The target is a rhodanese domain-containing protein from Alteromonadaceae.

Target sequence: MLICLLLLPVTAAAHNGFTDIAVNELHQNGFNGLIIDVRSATEYAEGHVPGAINIPFDKLDAHLATLGSISQPMLVYCRSGRRAGIALQSLAQLGYTSLSHLDGDMLQWQASQLPVTSSHE

Starting minibinder: QESEEERLRRLIREYIRLFRIYRDEYVEELTLENLDFIIDEIYDLIDNAAEAGFEREYRQLHELLRFFKRRDAEVMAQ

Modelled complex:
């Protein structure tokens, strides 16, 4: 009983208000901007979208120099979308104006069998 | 007084105990949303354990990660 109450806080963040880019669109057309993987460093090393840089979702404010200008186009993804939503809201609150989400995140990228880059090679 | 490192290690151990209870007693009740959250948390704890050199907890977290990723795939296939 007590354990079931601990499961109640699991919520997904909303993604409304950001442009979605499909995984096949990214693969076919690329992205003119930063591709930001906001997953853990362990997840990134296991395999990530080619060309993505890793900035865990709760550490974005420590890496603002890496992000460049406030108008830098950014495509953000995580595993399933939850962390990407938090990251996108944080970036919007910091004033970044060109924010996009990779629709379906790494789960959809992998389900579509698209190529990944690994840091563990 | 407990150091910051000792506090982090104790926190990680508490999460390991909790996730073992989810695995052993509540696995059939876990939704895809629950599993997404659990997997995300385990990955963050693995990063913390690796940075701190907590080798035992690192291995225990990887065992739990394999379990919950398999369960997540099973539930998605239903």
């Amino acid at each position: 009983m007590l354990i079931c109450l601990l499961l109640l806080p699991v919520t997904a963040a909303a993604h409304n208000g950001f442009t979605d880019i499909a995984v096949n669109e990214l693969h076919q057309n690329g992205f003119n901007g930063l591709i930001i993987d906001v997953r853990s460093a362990t997840e990134y090393a296991e395999g990530h979208v080619p060309g993505a840089i890793n900035i865990p979702f709760d550490k974005l404010d420590a890496h603002l120099a890496t992000l460049g200008s406030i108008s830098q186009p950014m495509l953000v993804y995580c595993r399933s979308g939850r962390r990407a939503g938090i990251a996108l809201q944080s970036l919007a609150q910091l004033g970044y104006t060109s924010l996009s989400h990779l629709d379906g995140d790494m789960l959809q990228w992998q389900a579509s069998q698209l190529p990944v880059t690994s840091s563990h090679e | 007084q407990e150091s910051e490192e000792e506090r982090l290690r104790r926190l990680i151990r508490e999460y390991i105990r909790l996730f073992r209870i989810y695995r052993d007693e509540y696995v059939e009740e876990l939704t895809l949303e629950n599993l997404d959250f659990i997997i995300d948390e385990i990955y963050d704890l693995i990063d913390n354990a690796a940075e701190a050199g907590f080798e035992r907890e690192y291995r225990q977290l990887h065992e739990l990660l394999r379990f919950f990723k398999r369960r997540d795939a099973e539930v998605m296939a239903q």

Nothing here was measured: every structure and every outcome is a computed prediction.

Is the E33M, D47N variant worth synthesizing if the goal is tighter binding? No, it is predicted to bind far worse, so the starting design remains the current lead. On the binder's second helix, Glu33 has no steady partner, but Asp47 hydrogen-bonds to the backbone of target Ala41 and Thr42, and to the Thr42 side chain. The variant cannot be placed reliably on the target. Losing the aspartate's charge is a plausible cause, though the two mutations are not separated here.

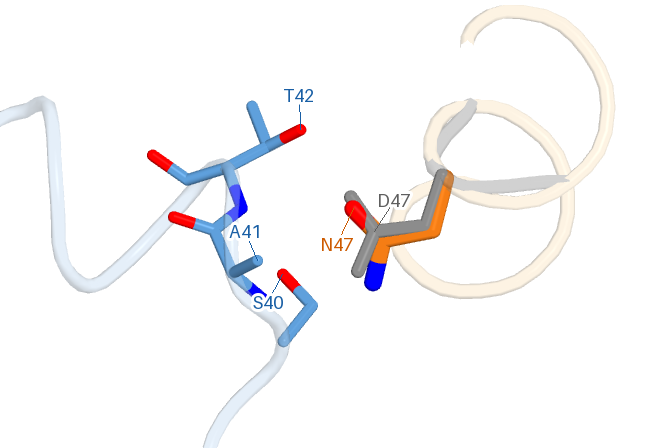
D47N laid onto the earlier pose, with the old side chain in gray, the new one in orange, and target Ser40, Ala41 and Thr42 in blue. The close-ups each come from a single predicted structure, whose polar contacts are dashed; the text follows the consensus of the predictions, so the two can differ.

What happens to affinity when F37M and Y43H are introduced? Predicted affinity falls, and the pair is dropped. Both sit on the binder's second helix, where Phe37 only grazes target Arg82, while Tyr43 lies against target Thr42, Glu43 and Glu46 and hydrogen-bonds to Glu46. No convincing bound arrangement emerges for the variant. Histidine may be too short to do the tyrosine's job, but the methionine could share the blame.

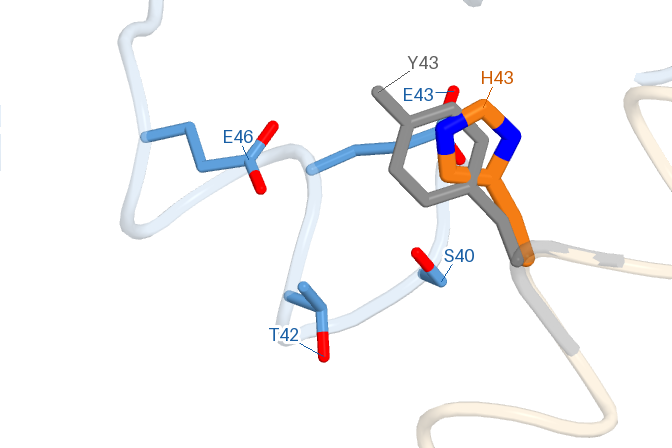
Y43H beside target Ser40, Thr42, Glu43 and Glu46.

True or false: the R9L, L11F variant and the current lead bind about equally? True, as modelled, and the lead stays. These positions on the binder's first helix make no lasting contact with the target before or after, which probably explains the indifference.

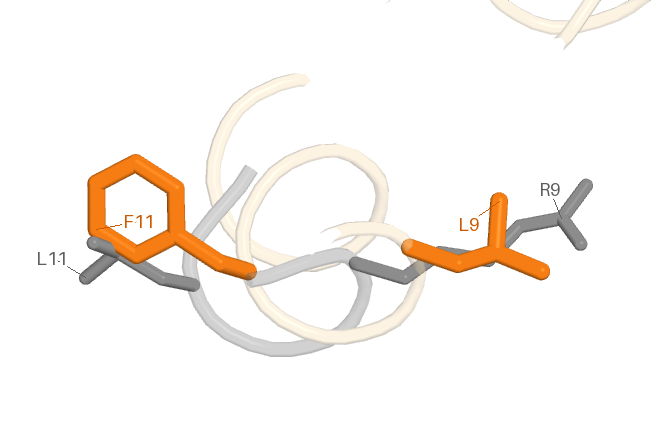
R9L and L11F, with no target residue close enough to draw.

Are A50K and D72E expected to increase affinity? Yes, a large increase is expected, and this variant becomes the current lead. Binder position 50, on the second helix, has no steady target contact as alanine or lysine. On the third helix, Glu72 keeps the salt bridge that Asp72 made with target Arg79, and the binder shifts its position. Glutamate's extra methylene may let that bridge form with the binder better seated, although neither mutation can be credited alone.

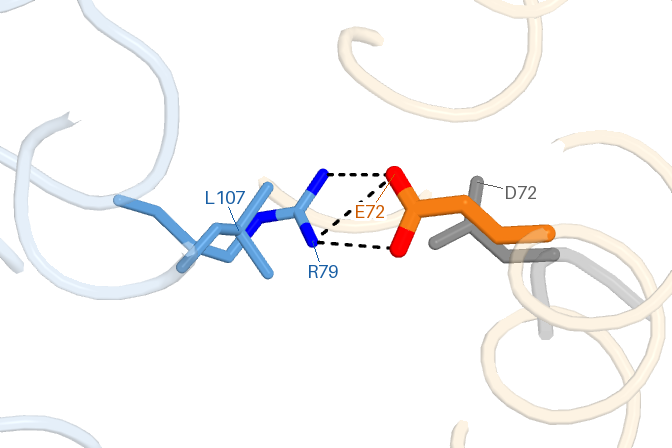
D72E with target Arg79 and Leu107.

Does combining D40Y and D47K improve binding? No, predicted binding is far worse, and neither is kept. Binder Asp40, on the second helix, forms salt bridges with target Arg82 and Arg83, despite lying near the like-charged target Glu43. Tyrosine removes that charge, while lysine reverses the charge of binder Asp47 beside target Ala41 and Thr42. Either could be damaging, and the variant yields no dependable complex to inspect.

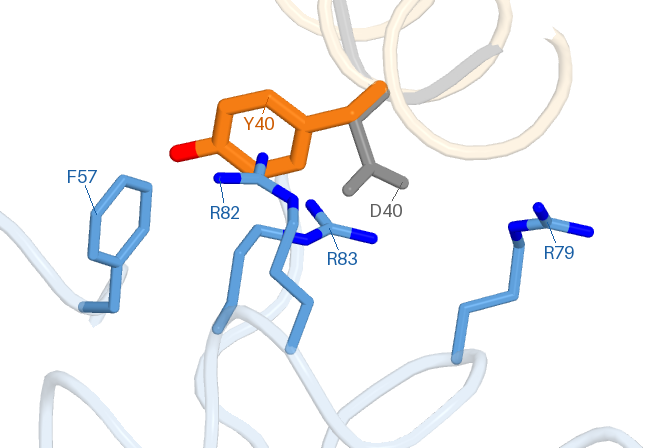
D40Y overlaid on the earlier pose, among target Phe57, Arg79, Arg82 and Arg83.

Would D40W with D47H be worth making for a tighter grip? No, it is expected to bind much more weakly, and the lead is unchanged. Rings replace the same binder aspartates, and again no trustworthy placement is found. Tryptophan cannot form salt bridges with target Arg82 and Arg83, and histidine is probably a poor substitute for a compact carboxylate against the target's backbone.

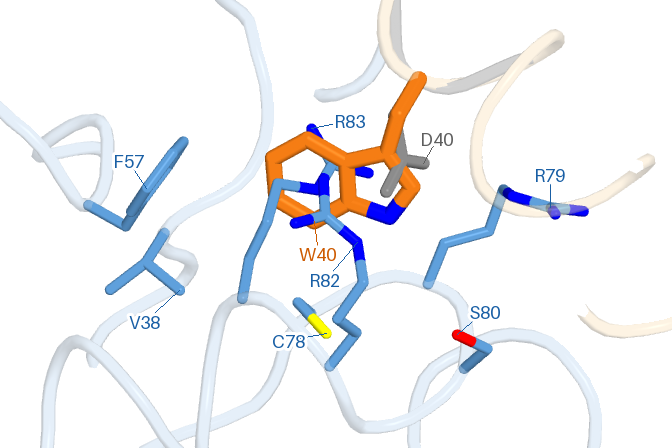
D40W laid onto the earlier pose, with target residues including Arg79, Ser80, Arg82 and Arg83.

How does affinity respond to I46R? Computed affinity drops steeply, so the isoleucine stays. Binder Ile46, on the second helix, rests against target Thr42. Arginine hydrogen-bonds to that threonine and adds a salt bridge with target Glu46, which sounds attractive. But the binder moves, and although its Asp47 now presses on target Thr42, its Tyr43 loses its packing against target Thr42 and Glu46 and its hydrogen bond to Glu46. The new polar contacts appear to be worth less than the fit they displace.

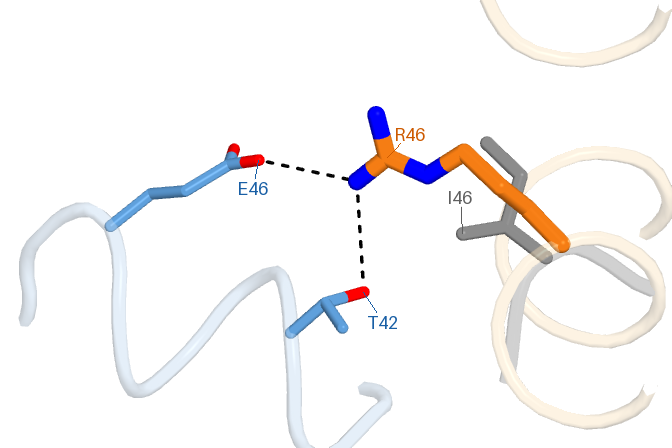
I46R near target Thr42 and Glu46, with the old binder laid onto the new pose.

Is it true that the D47T variant binds about as well as the current lead? No, it is predicted to bind worse and is set aside. Binder Thr47 still hydrogen-bonds to the backbone and side chain of target Thr42, but the pose changes, and the aspartate's hydrogen bond and packing with target Ala41 are gone. This lone mutation shows that position 47 matters in its own right, and suggests that a hydroxyl does only part of the carboxylate's work.

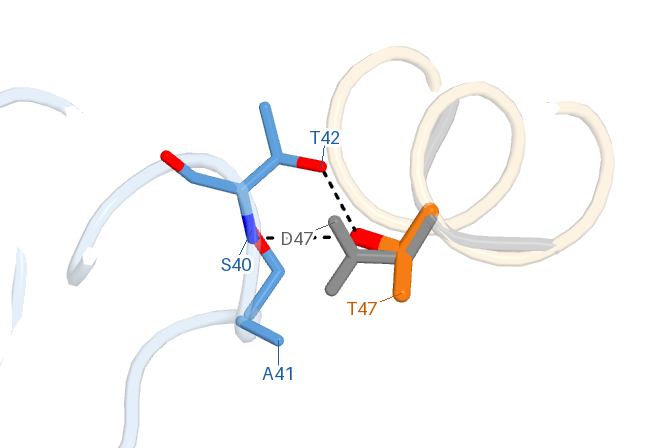
D47T by target Ser40, Ala41 and Thr42, with the old binder superimposed on the new pose.

Should we expect Y43Q and D47A to raise affinity? No, a large decrease is expected, and both are discarded. Glutamine lacks the ring that binder Tyr43 lays across target Thr42, Glu43 and Glu46, and alanine's side chain cannot make the hydrogen bonds of binder Asp47. The variant has no clear docking position, plausibly because neighboring holds on one patch disappear together.

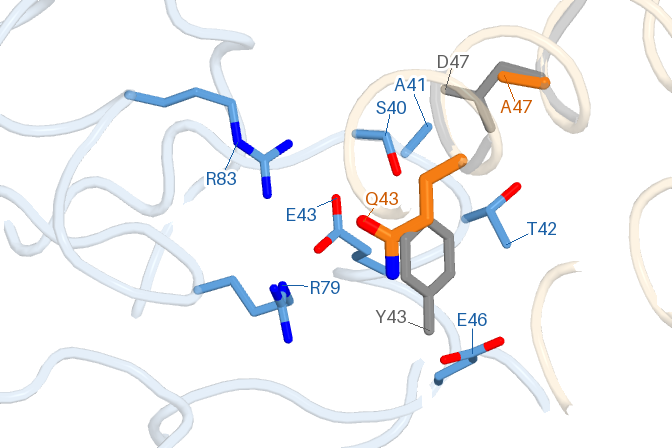
Y43Q and D47A laid onto the earlier pose, with target residues including Ala41, Thr42, Glu43 and Glu46.

Does Y58E improve binding? No, it is roughly neutral in the prediction and is not adopted. The binder sits somewhat differently, but position 58 on its third helix has no persistent target contact with either side chain.

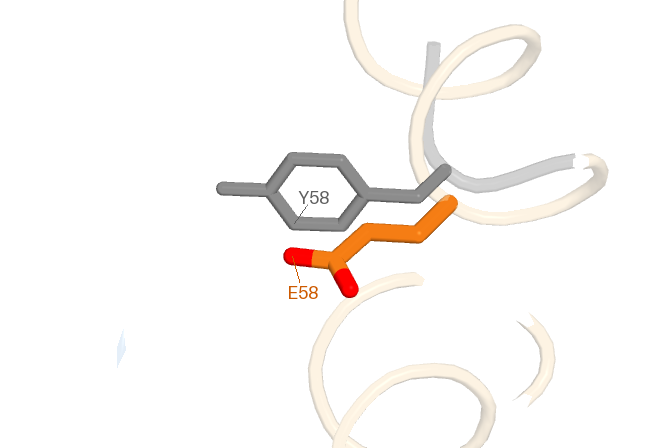
Y58E, with no target residue near enough to show.

Is a binder carrying D40T and E72L worth synthesizing for tighter binding? No, its modelled binding is far worse, and the lead holds. Binder Thr40 still leans on target Arg83 and hydrogen-bonds to target Arg79, but the aspartate's salt bridges vanish. Binder Leu72 also gives up the bridge to Arg79.

As the binder repositions, it gains a backbone hydrogen bond between its Asp36 and target Arg79 and a salt bridge between its Lys69 and target Glu46, while its Asp47 stops packing against target Ala41. The gains apparently cannot repay the loss of acids facing the target's arginines.

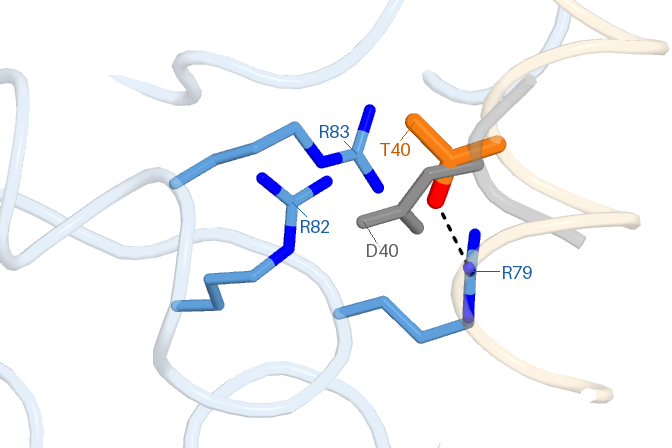
D40T with target Arg79, Arg82 and Arg83.

What does D44G do to affinity? Predicted affinity rises, and the mutation joins A50K and D72E in the current lead. Binder Asp44, on the second helix, has no steady target partner, and the glycine only brushes target Ser40. However, the binder resettles, and its Asp47 now packs against Ser40. Glycine usually costs a helix some stability, but here removing a side chain may let the surfaces fit more closely.

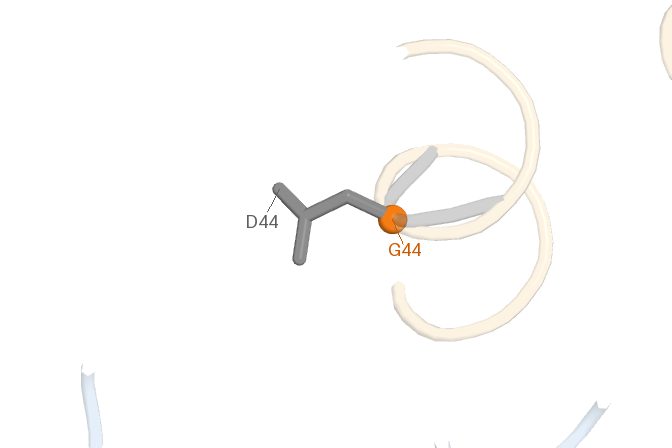
D44G with the old binder laid onto the new pose and no target residue close enough to draw.

True or false: H62F leaves binding about where it is? True, according to the prediction, so the lead keeps its histidine. His62, on the binder's third helix, just skims target Thr42, and phenylalanine skims target Thr42 and Glu46. Such glancing contact seems too light for the more hydrophobic ring to matter.

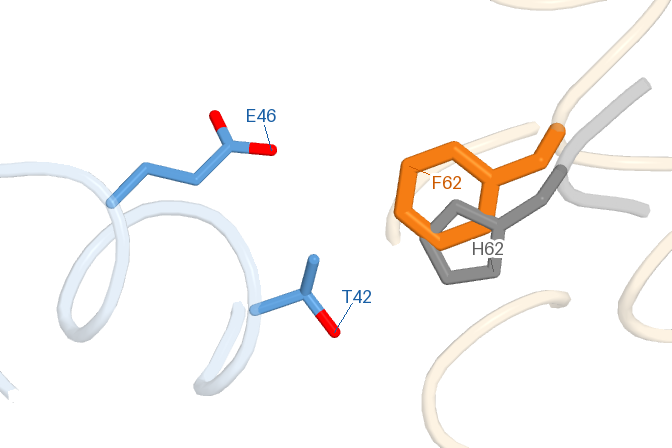
H62F next to target Thr42 and Glu46.

Is the pair L30P, E72D expected to increase affinity? No, a decrease is expected, and it is not carried forward. Binder position 30 lies in a loop and has no stable target contact either way. Binder Asp72 still bridges to target Arg79, though the pose moves. This fits the idea that glutamate's reach helps, but proline could also be distorting the loop.

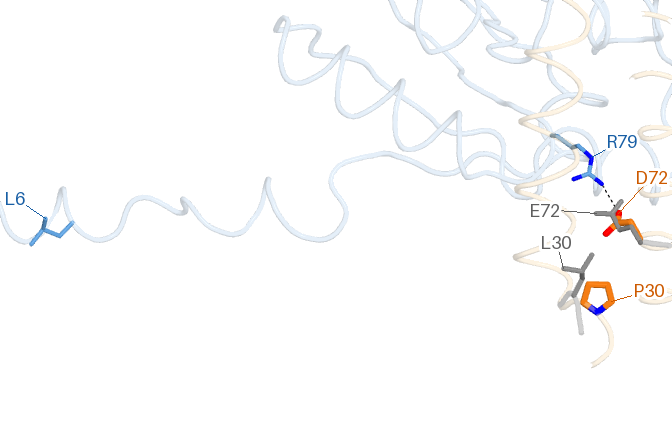
E72D and L30P with target Leu6 and Arg79.

Do F37Y and D40Q improve binding? No, they make computed binding far worse and are left behind. Binder Tyr37 rests on target Arg82, as Phe37 does in the current lead. Binder Gln40 packs against target Arg83 and hydrogen-bonds to it, but the salt bridges with Arg82 and Arg83 are lost, and binder Asp47 no longer nestles against target Ser40 and Ala41. The missing charge is the likelier culprit, though this trial does not isolate it.

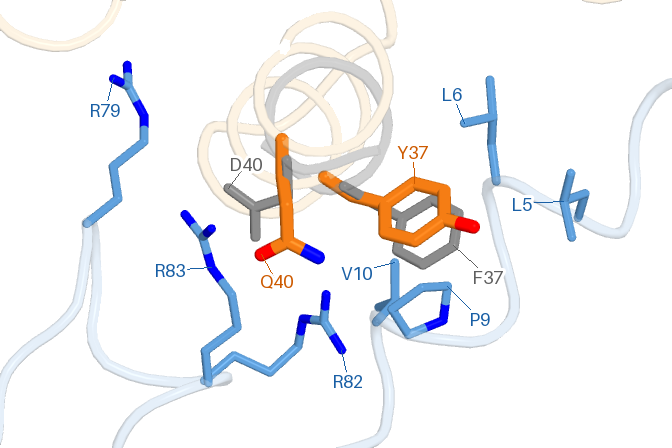
D40Q and F37Y with target residues including Pro9, Val10, Arg79, Arg82 and Arg83.

Does the L18M, D47W variant merit synthesis as a tighter binder? No, it is predicted to bind far worse, and the lead stands. Binder Leu18, on the first helix, makes no regular target contact, whereas binder Asp47 fits closely against target Ser40, Ala41 and Thr42. The variant finds no credible binding position, perhaps because tryptophan is too bulky there and cannot accept the same hydrogen bonds.

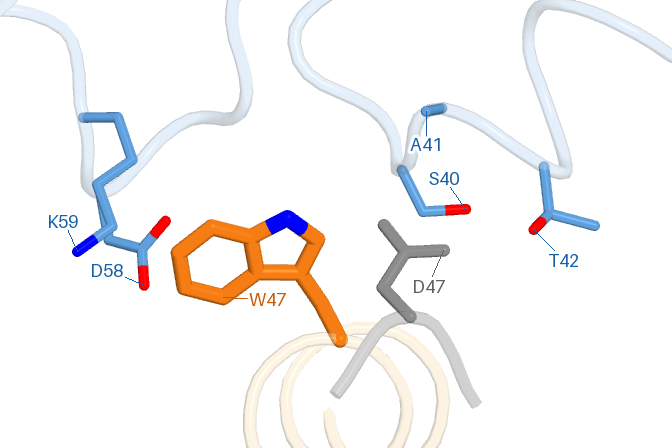
D47W with target Ser40, Ala41, Thr42, Asp58 and Lys59.

What happens to affinity with L18A alone? Modelled affinity holds steady, and the lead is retained. Neither leucine nor alanine at binder position 18 engages the target consistently. That tolerance points toward the tryptophan as the problem in the previous trial.

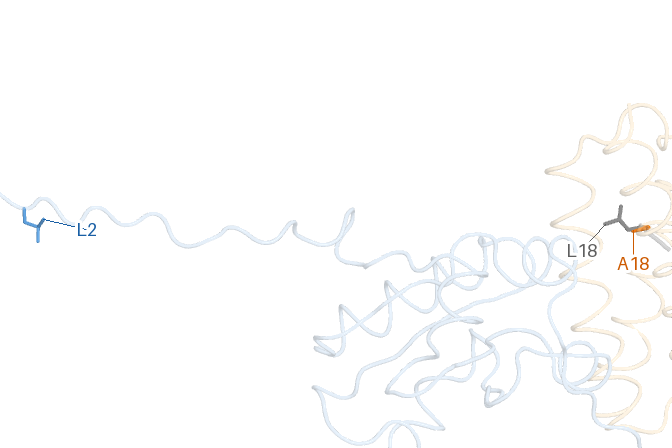
L18A with target Leu2.

Do the E33M, D36H variant and the current lead bind about equally? Yes, they are predicted to be comparable, so the lead is not replaced. Binder Glu33 only just reaches target Pro9 and Val10, while methionine packs against those and target Thr11. Binder Asn34 and Phe37 also gain packing with target Leu8 and Pro9, respectively.

Meanwhile, binder Asp36, on the second helix, trades its salt bridge with target Arg79 and hydrogen bond with target Ser80 for a histidine resting on Ser80. Added packing may offset the lost polar contacts. Seeing E33M tolerated here also casts more suspicion on D47N in the first trial.

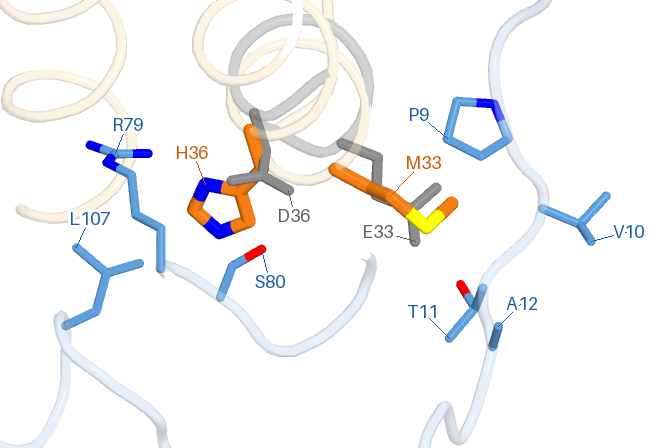
D36H and E33M with target residues including Pro9, Val10, Thr11, Arg79 and Ser80.

Is D47V expected to strengthen binding? No, a large loss is expected, and the aspartate stays. Valine's side chain cannot make the hydrogen bonds that binder Asp47 forms with target Ala41 and Thr42, and no reliable complex emerges. Similarly shaped threonine kept some of those bonds and cost less in an earlier lead, which suggests that hydrogen bonding matters here beyond size alone.

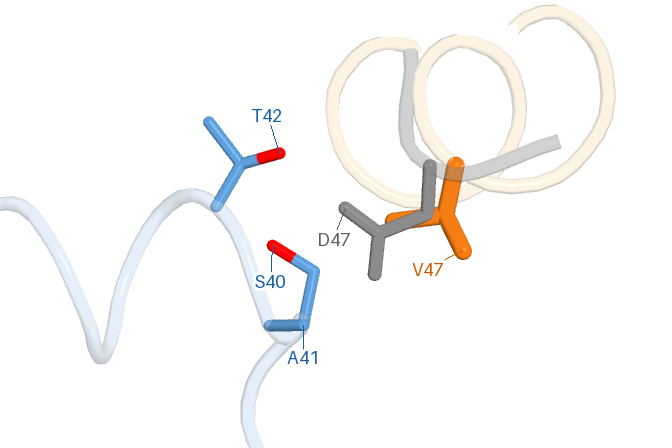
D47V beside target Ser40, Ala41 and Thr42.

The best design overall carries D44G, A50K and D72E. It is predicted to bind far better than the starting design, and its interface is modelled with confidence.

Final sequence: QESEEERLRRLIREYIRLFRIYRDEYVEELTLENLDFIIDEIYGLIDNAKEAGFEREYRQLHELLRFFKRREAEVMAQ

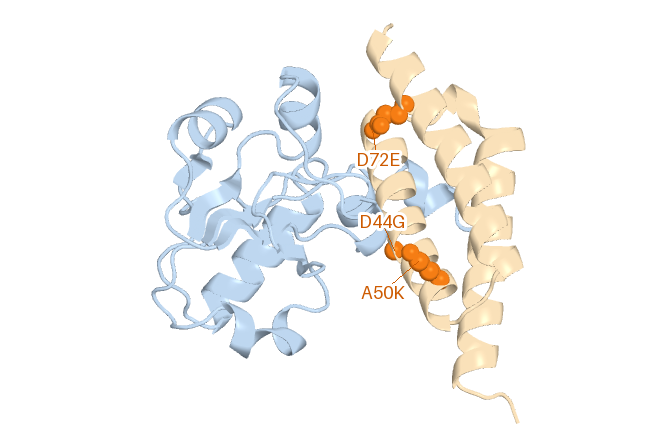
The final complex, with the target in pale blue, the binder in pale orange and side chains that differ from the start as orange spheres.

Against this target, the predictions favor a binder whose second helix presents well-placed acids. The clearest preference is for aspartate at binder position 47, against target Ser40, Ala41 and Thr42: every variant replacing it fares worse. Binder Asp40 pairs with target Arg82 and Arg83, and variants without it do far worse, though each carries a second mutation. Binder Asp36 and Glu72 engage target Arg79. Glutamate appears preferable at 72, on evidence from paired mutations, while Asp36 can be lost in a variant that adds packing nearby.

The predictions also favor keeping binder Tyr43, with its ring and hydroxyl, against target Thr42, Glu43 and Glu46, alongside nonpolar Ile46 and a minimal residue, glycine, at binder position 44. In the final model, binder Tyr22 rests on target Ile3 and Leu6, and binder Phe37 and Glu41 meet target Arg82, but no trial tests these individually.

What the predictions discourage is removing the charge or adding bulk at binder positions 40 and 47, and buying a new salt bridge at the expense of the binder's Tyr43 contacts. The substitutions tried at binder positions 9, 11, 18, 58 and 62, on the fringe of the interface or beyond it, offer no predicted gain.